Editing a minibinder against a Streptomyces DinB-like protein

The target is a DinB-like domain-containing protein from Streptomyces.

Target sequence: MSLPSPGCRICGFTSRLTRQDTIAEVLLEYAAGWQRLLRTPGVSSRRTGASAWSLLESGCHVRDMCLLFHNRLDAILGQSVIAPRLSVGADTDTARRYRDEEPQQVAEELGRAAGAPARRLAALTDDDWDRDGPRLSDPRLTVGFLTRHLLHDIAHDLARAVRDSSQQ

Starting binder sequence: MIEELESLLERARNDPDVDIDELESRAESLVERVFRESRDEEEIYEANYLGKEIARNLYVLRERRERGEGPR

Here is the predicted structure of the unmutated complex.
């Protein structure tokens, strides 16, 4: 018997999701959590000083991570050549636009951005989870890896956002 | 390498005089190196998240400098 691995030191997330249909439901639950926060009265583009980005900016980023993930999923399953990046961050021009977006519209867009990949994930077979893109430089970039990475990112940001919101 | 990313994040948060482009380039190189060399999925995630936090802080600093709110 081995001891369980600890979760993420910051948010407690573990990469031990084992059920394929559970993963899609978890993604949708996180998306709904973000939509609820973005629809809360008083959502602000103002930065608090405890976080570099506002709640609105973080929500925009989550939406765009879901869109990017969906494109990468399509590329892997469609055998297209795209080199995914787990790079340092959002383009400065893109981040600059986040401050001007409308919270209710972002909530709607985030829901759609998560819904489409969630439906694709729910339809995958066991073998699909181990697929990588045929031209990717690292076979570790499988559907499973990218999905766990996405879920962790969303969960991490959501946990911080919920704590910040509940302190108002 | 995680320790170095943590040090870069502290500089991004606390030193208004950093060379933004240099620090951004160093963070990006470290994140890519961790991805290339590590076999630990959690370490890869931590590096990527630290890199994103660094970029968020450098974005705010760059924005502040554009408005003339930078260090005196």
């Amino acid at each position: 018997m081995s001891l369980p691995s600890p979760g993420c030191r910051i948010c407690g997330f573990t990469s031990r999701l084992t059920r394929q249909d559970t993963i899609a439901e978890v993604l949708l639950e996180y998306a709904a959590g973000w939509q609820r926060l973005l629809r809360t009265p008083g959502v602000s583009s103002r930065r608090t000083g405890a976080s570099a980005w506002s709640l609105l900016e973080s929500g925009c980023h989550v939406r765009d991570m879901c869109l990017l993930f969906h494109n990468r999923l399509d590329a892997i399953l469609g055998q297209s050549v795209i080199a995914p990046r787990l790079s340092v961050g959002a383009d400065t021009d893109t981040a600059r636009r986040y401050r001007d977006e409308e919270p209710q519209q972002v909530a709607e867009e985030l829901g759609r951005a998560a819904g489409a990949p969630a439906r694709r994930l729910a339809a995958l077979t066991d073998d699909d989870w181990d697929r990588d893109g045929p031209r990717l430089s690292d076979p570790r970039l499988t559907v499973g890896f990218l999905t766990r990475h996405l879920l962790h990112d969303i969960a991490h940001d959501l946990a911080r956002a919920v704590r910040d919101s509940s302190q108002q | 390498m995680i320790e170095e990313l943590e040090s870069l994040l502290e500089r991004a948060r606390n030193d208004p005089d950093v060379d933004i482009d240099e620090l951004e380039s160093r963070a990006e190189s470290l994140v890519e190196r961790v991805f290339r060399e590590s076999r630990d999925e959690e370490e890869i995630y931590e590096a990527n998240y630290l890199g994103k936090e660094i970029a968020r802080n450098l974005y705010v600093l760059r924005e502040r400098r554009e408005r003339g709110e930078g260090p005196r």

The outcomes are computational predictions from modelled structures, and none has been measured by experiment.

Q: The starting binder is our first reference. What do E42D and Y45F, both in its third helix, do?

A: The modelled interaction gets stronger, and this design becomes the reference. E42 only grazed target S15, whereas the shorter D42 hydrogen-bonds to target T14 and S15 and forms a salt bridge with R16. Lacking a hydroxyl, F45 gives up target D153 but adds F13, F145 and R148 to its packing against H149 and H152. This ring-rich patch may prefer a nonpolar ring, though either edit could drive the gain.

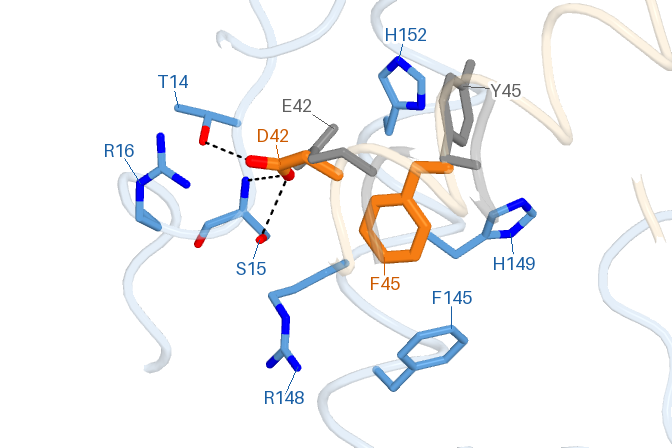
Y45F and E42D near target T14, S15, F145 and H149, with old side chains gray, new ones orange and target residues blue. In every panel, a dashed line is a polar contact in that particular model; the text goes by what most predictions agree on, which may be fewer bonds.

Q: What if D42E restores the glutamate while E53A trims another in the same helix?

A: Predicted affinity is about the same, so the reference stays. E42 still reaches target T14, S15 and R16. A53 removes a negative charge near target D157 but makes no lasting contact. Either acid seems workable at position 42, unless the edits offset each other.

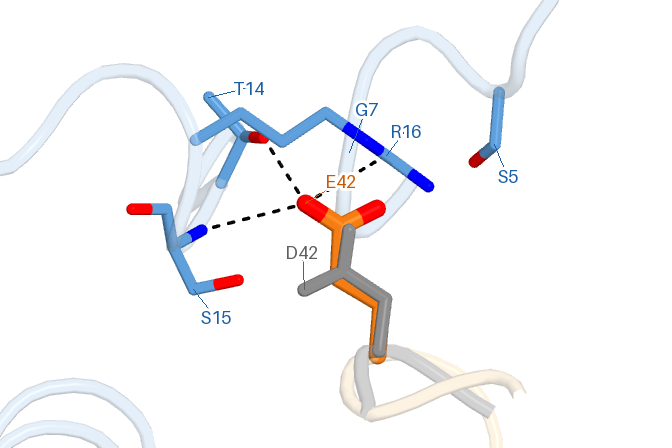
D42E beside target T14, S15 and R16.

Q: How does the third helix take E43S, N48Y and V60Y?

A: The modelled interaction is essentially unchanged, and none is kept. Position 43 stays clear of the target. Y48 trades a hydrogen bond to target H149 for wider packing, while Y60 leaves target R47 to rest against A52 and W53 and hydrogen-bond to E57. These exchanges may simply balance.

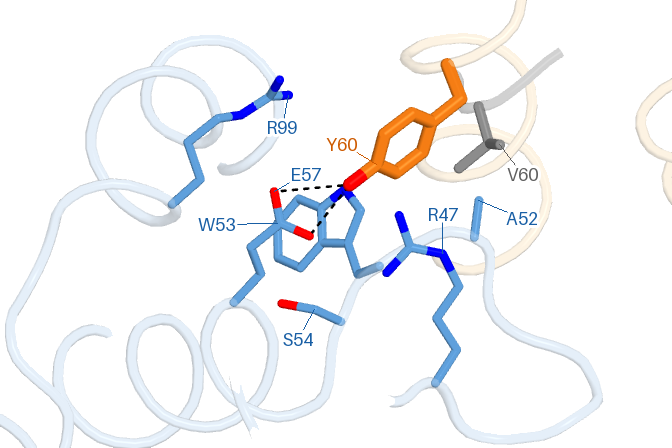
V60Y among target R47, A52, W53 and E57.

Q: What follows from E41D, R56F and E63M, spread along that helix?

A: Predicted affinity decreases sharply, and the reference stands. The shorter D41 loses the salt bridge to target R148 and the hydrogen bond to S15. F56 still lies against target W53 but cannot pair with D157, and M63 forfeits the bridges to target R47 and R99. Lost charge pairing is the likely cause, with each edit's share unknown.

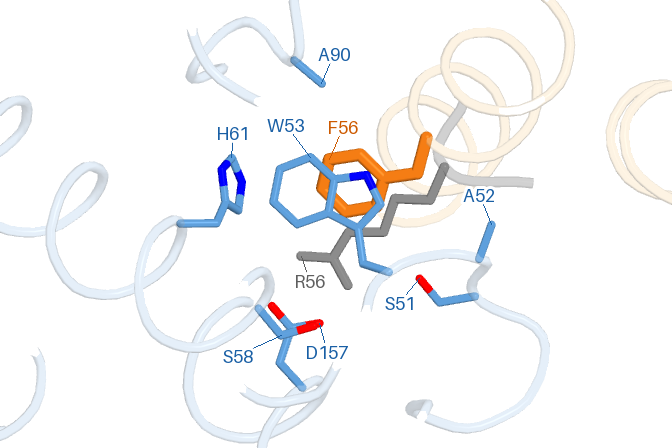
R56F near target W53, H61 and D157.

Q: What about D42K, I44Y and K52I, also in the third helix?

A: They are predicted to destabilize the complex greatly and are dropped. The variant cannot be placed reliably, so its contacts are unknown. In the reference, D42 pairs with target R16, K52 pairs with target D153 and D157, and I44 is marginal. Reversing one charge and deleting another plausibly undermines both sites.

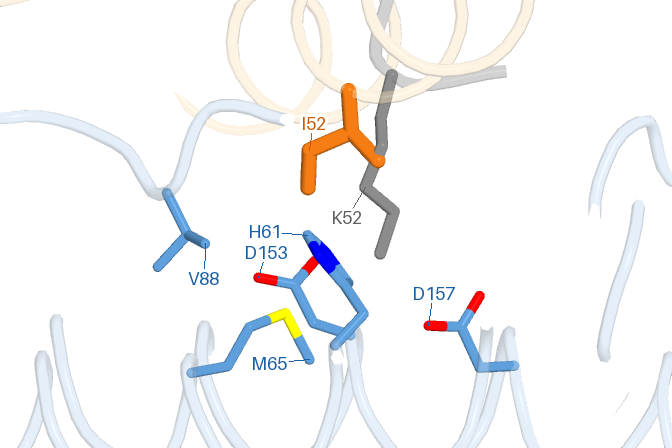
K52I with target H61, D153 and D157.

Q: Suppose the helix receives two serines, N48S and A55S. What happens?

A: The pair is predicted to boost binding, giving a new reference. S48 keeps the hydrogen bond to target H149 and now sits against that residue instead of L86. A55 only brushed target A90, and S55 has no steady partner. Elsewhere, binder F35 gains packing with target R140, and binder Y59 with target W53. These small shifts do not clearly explain the gain.

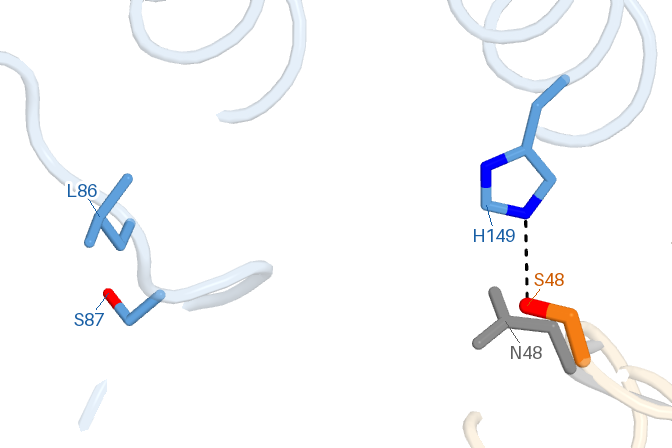
N48S beside target L86, S87 and H149.

Q: Y49A and Y59G remove two rings from the third helix, and V60L lengthens a side chain. How does that fare?

A: Predicted affinity increases, and all three edits enter the reference. A49 keeps contact with target H156 but lets go of D157. Y59 lay across target W53, T92, A95 and R96, whereas G59 hydrogen-bonds to T92 through its backbone. L60 reaches target A52 as well as R47. Less bulk may let the helix settle differently, as binder R13 now pairs with target D164 and binder E53 hydrogen-bonds to target H156.

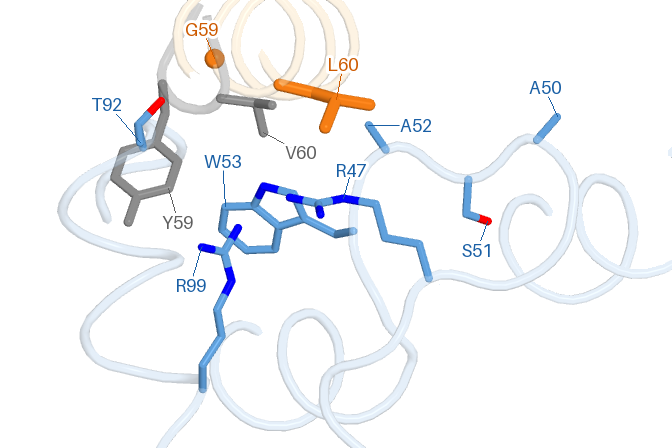
Y59G and V60L near target R47, A52, W53 and T92.

Q: What comes of returning the hydroxyl with F45Y, together with K52I?

A: The modelled interaction gets much weaker, so neither is kept. Y45 retains target H149 and H152 but loses F13, F145 and R148. I52 merely skims target H61 and A90, where lysine bridged D153 and D157. Poorer ring packing and the missing positive charge may both contribute.

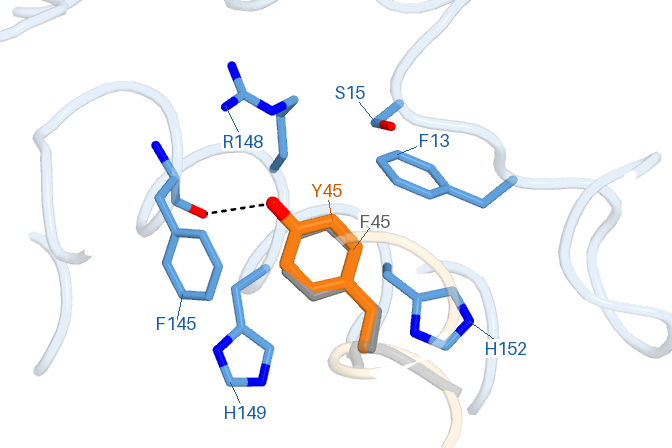
F45Y among target F13, F145, R148, H149 and H152.

Q: Where do the third-helix edits E41R, E53F and L60F lead?

A: Predicted affinity decreases steeply, leaving the reference in place. No dependable binding arrangement emerges, so we can reason only from the old contacts. E41 paired with target R148, which an arginine would probably repel. F53 cannot replace the salt bridge to target R160, and F60 brings more bulk to the site by target R47 and A52.

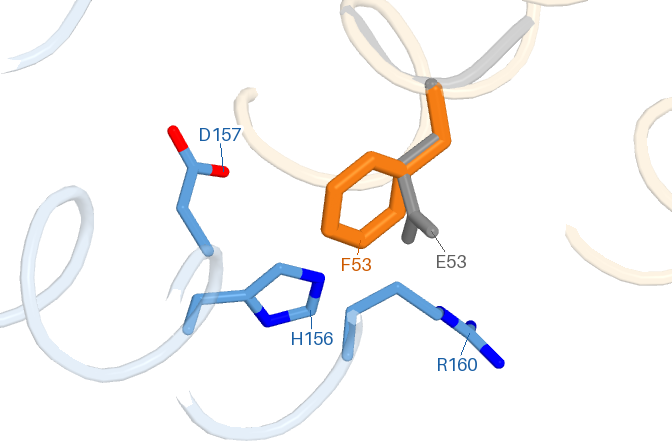
E53F, with the variant laid onto the earlier design's pose, near target H156, D157 and R160.

Q: What if F35Y in the second helix joins K52R and R56Y in the third?

A: This set is predicted to diminish binding and is set aside. Y35 gains a hydrogen bond to target H149 but loses packing against D138, R140 and F145. R52 preserves the bridges to target D153 and D157, while Y56 keeps target W53 and H61 but loses D157. The contacts point more toward positions 35 and 56, without clearing K52R.

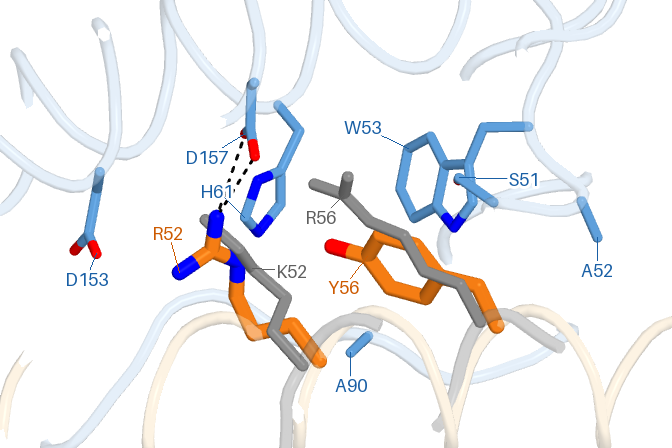
R56Y and K52R near target W53, H61, D153 and D157.

Q: How do D42E, K52V and S55A compare with the reference?

A: They are predicted to destabilize the complex severely and are discarded. E42 retains the hydrogen bonds to target T14 and S15, and position 55 hardly meets the target either way. V52 leans on target W53 but cannot pair with D153 or D157, making the lost lysine the leading suspect.

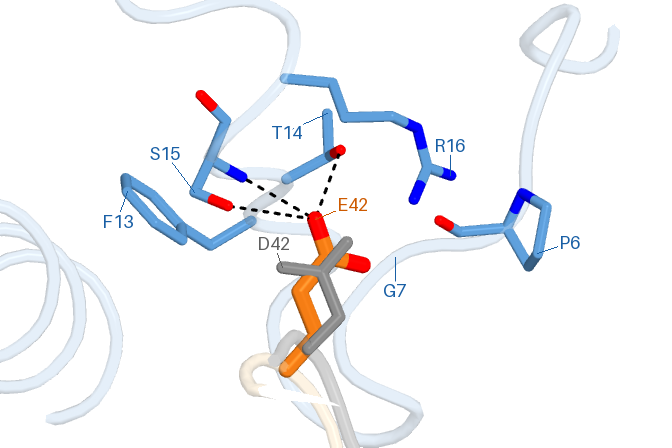
D42E with target F13, T14, S15 and R16.

Q: What happens when two arginines go, through R13V in the first helix and R56M in the third?

A: The modelled interaction gets weaker, and the reference keeps both arginines. V13 loses the salt bridge to target D164 and only grazes A50. M56 lies against target W53 and A90 without arginine's bonds to H61 and D157. Methionine seems to replace the nonpolar stem of arginine but not its charged tip.

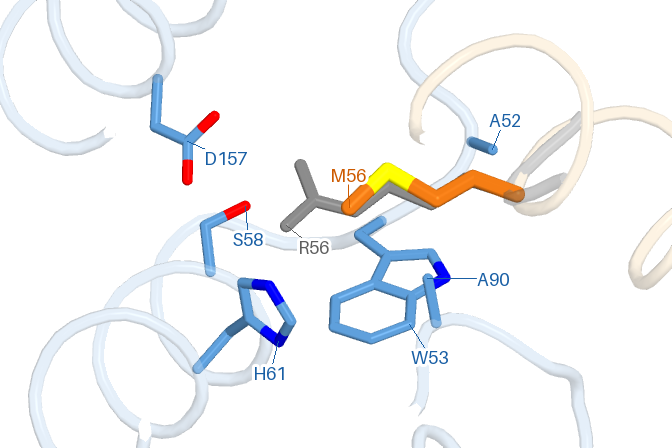
R56M near target W53, H61, A90 and D157.

Q: And I2M near the binder's N-terminus, combined with A49L?

A: A large decrease in predicted affinity follows, so neither carries forward. Position 2 has no steady contact before or after, and L49 touches target H156 as alanine did. However, binder R13 loses its bridge to target D164, and binder E41 its hydrogen bond to target S15. Leucine may nudge the helix out of place, though the local contacts alone do not explain so large a loss.

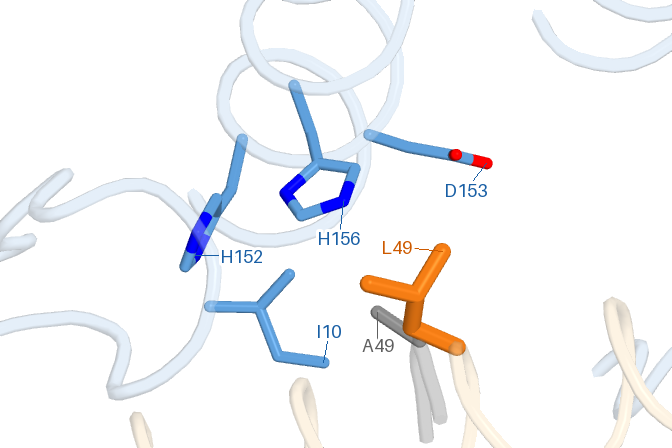
A49L beside target H152, D153 and H156.

Q: What do F45L and N57Q do in the third helix?

A: Together they are predicted to diminish binding, and the reference holds. L45 keeps much of the ring's packing and adds a backbone hydrogen bond to target H152, but loses R148. Q57 rests on target A52 just as N57 did. A flat, nonpolar ring may fill the patch around position 45 better than a branched chain.

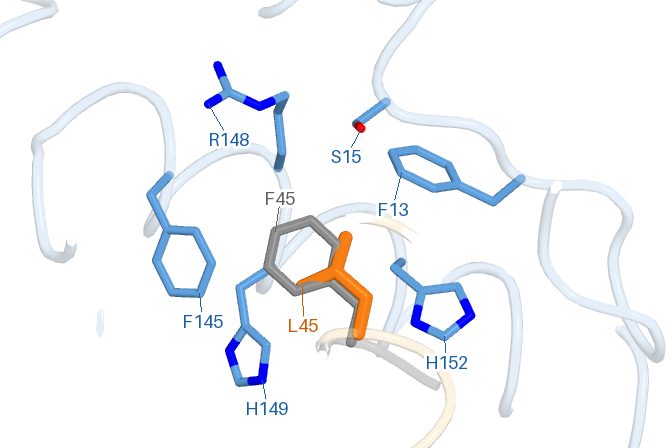
F45L among target F13, F145, R148 and H152.

Q: What results from pairing D42E with R56F?

A: The modelled interaction becomes far weaker, and both edits are left behind. E42 still hydrogen-bonds to target T14 and the backbone of S15. F56 contacts target A52, W53 and A95 but loses H61 and D157, and binder K52 loses its bridge to D157 too. Since D42E appeared tolerable in an earlier trial, R56F is the likelier cause.

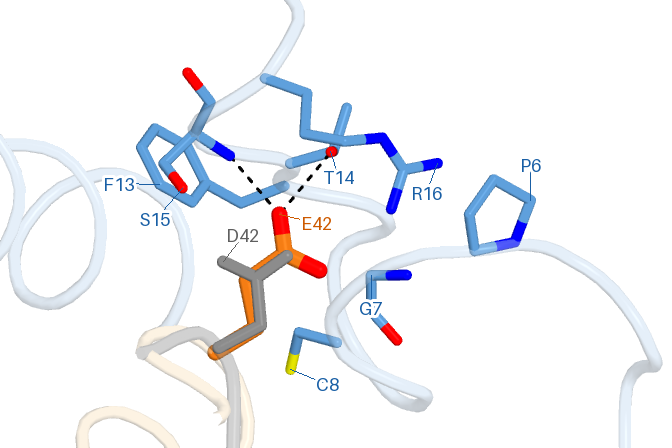
D42E near target C8, T14, S15 and R16.

Q: What about one edit in each helix, R13A, L23V and R67A?

A: Predicted affinity decreases, and the reference is retained. None of the new side chains holds a target contact, and L23 had none either. The alanines relieve like-charge encounters with target R160 and R99, but A13 also gives up the bridge to D164. That loss may outweigh the relief, or V23 may affect the binder's own fold.

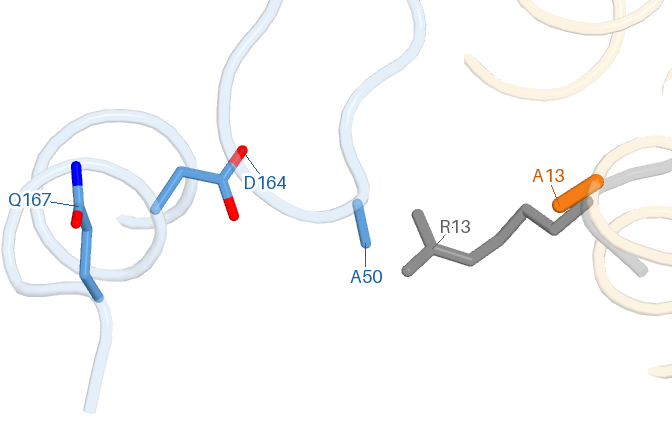
R13A with target A50, D164 and Q167.

The best design overall carries E42D, Y45F, N48S, Y49A, A55S, Y59G and V60L, and its modelled interaction is far stronger than that of the starting binder.

Final binder sequence: MIEELESLLERARNDPDVDIDELESRAESLVERVFRESRDEDEIFEASALGKEISRNLGLLRERRERGEGPR

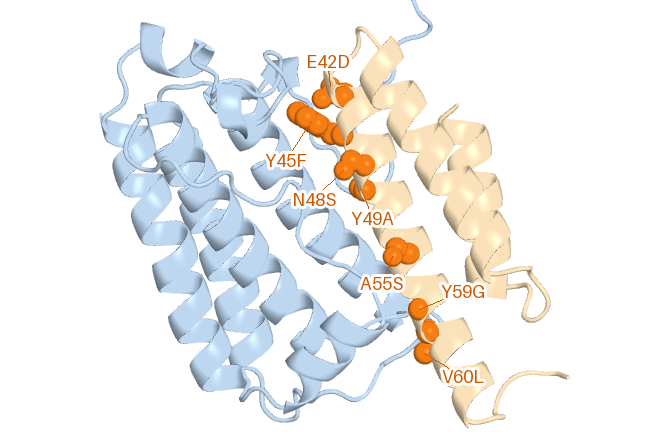
The whole final complex, with the target pale blue, the binder pale orange and side chains that differ from the start as orange spheres.

The predictions favor a third helix that matches the target's charges. Binder K52 and R56 supply positive charge at target D153 and D157, while binder E41, E53, E63 and E66 meet the target's arginines. From the first helix, R13 reaches target D164. The favored packing uses phenylalanine at binder position 45, against target F13, F145, H149 and H152, and at position 35, by target R140. The best model also has an acid at position 42 for target T14 and S15, small residues at 48, 49 and 59, and leucine at 60.

The predictions disfavor uncharged replacements at binder positions 13, 52 and 56, positive charge at 41 or 42, tyrosine at 35 or 45, and leucine at 45 or 49. Because every trial combines edits, these preferences are inferences, and the most consistent is to keep positive side chains facing target D153 and D157.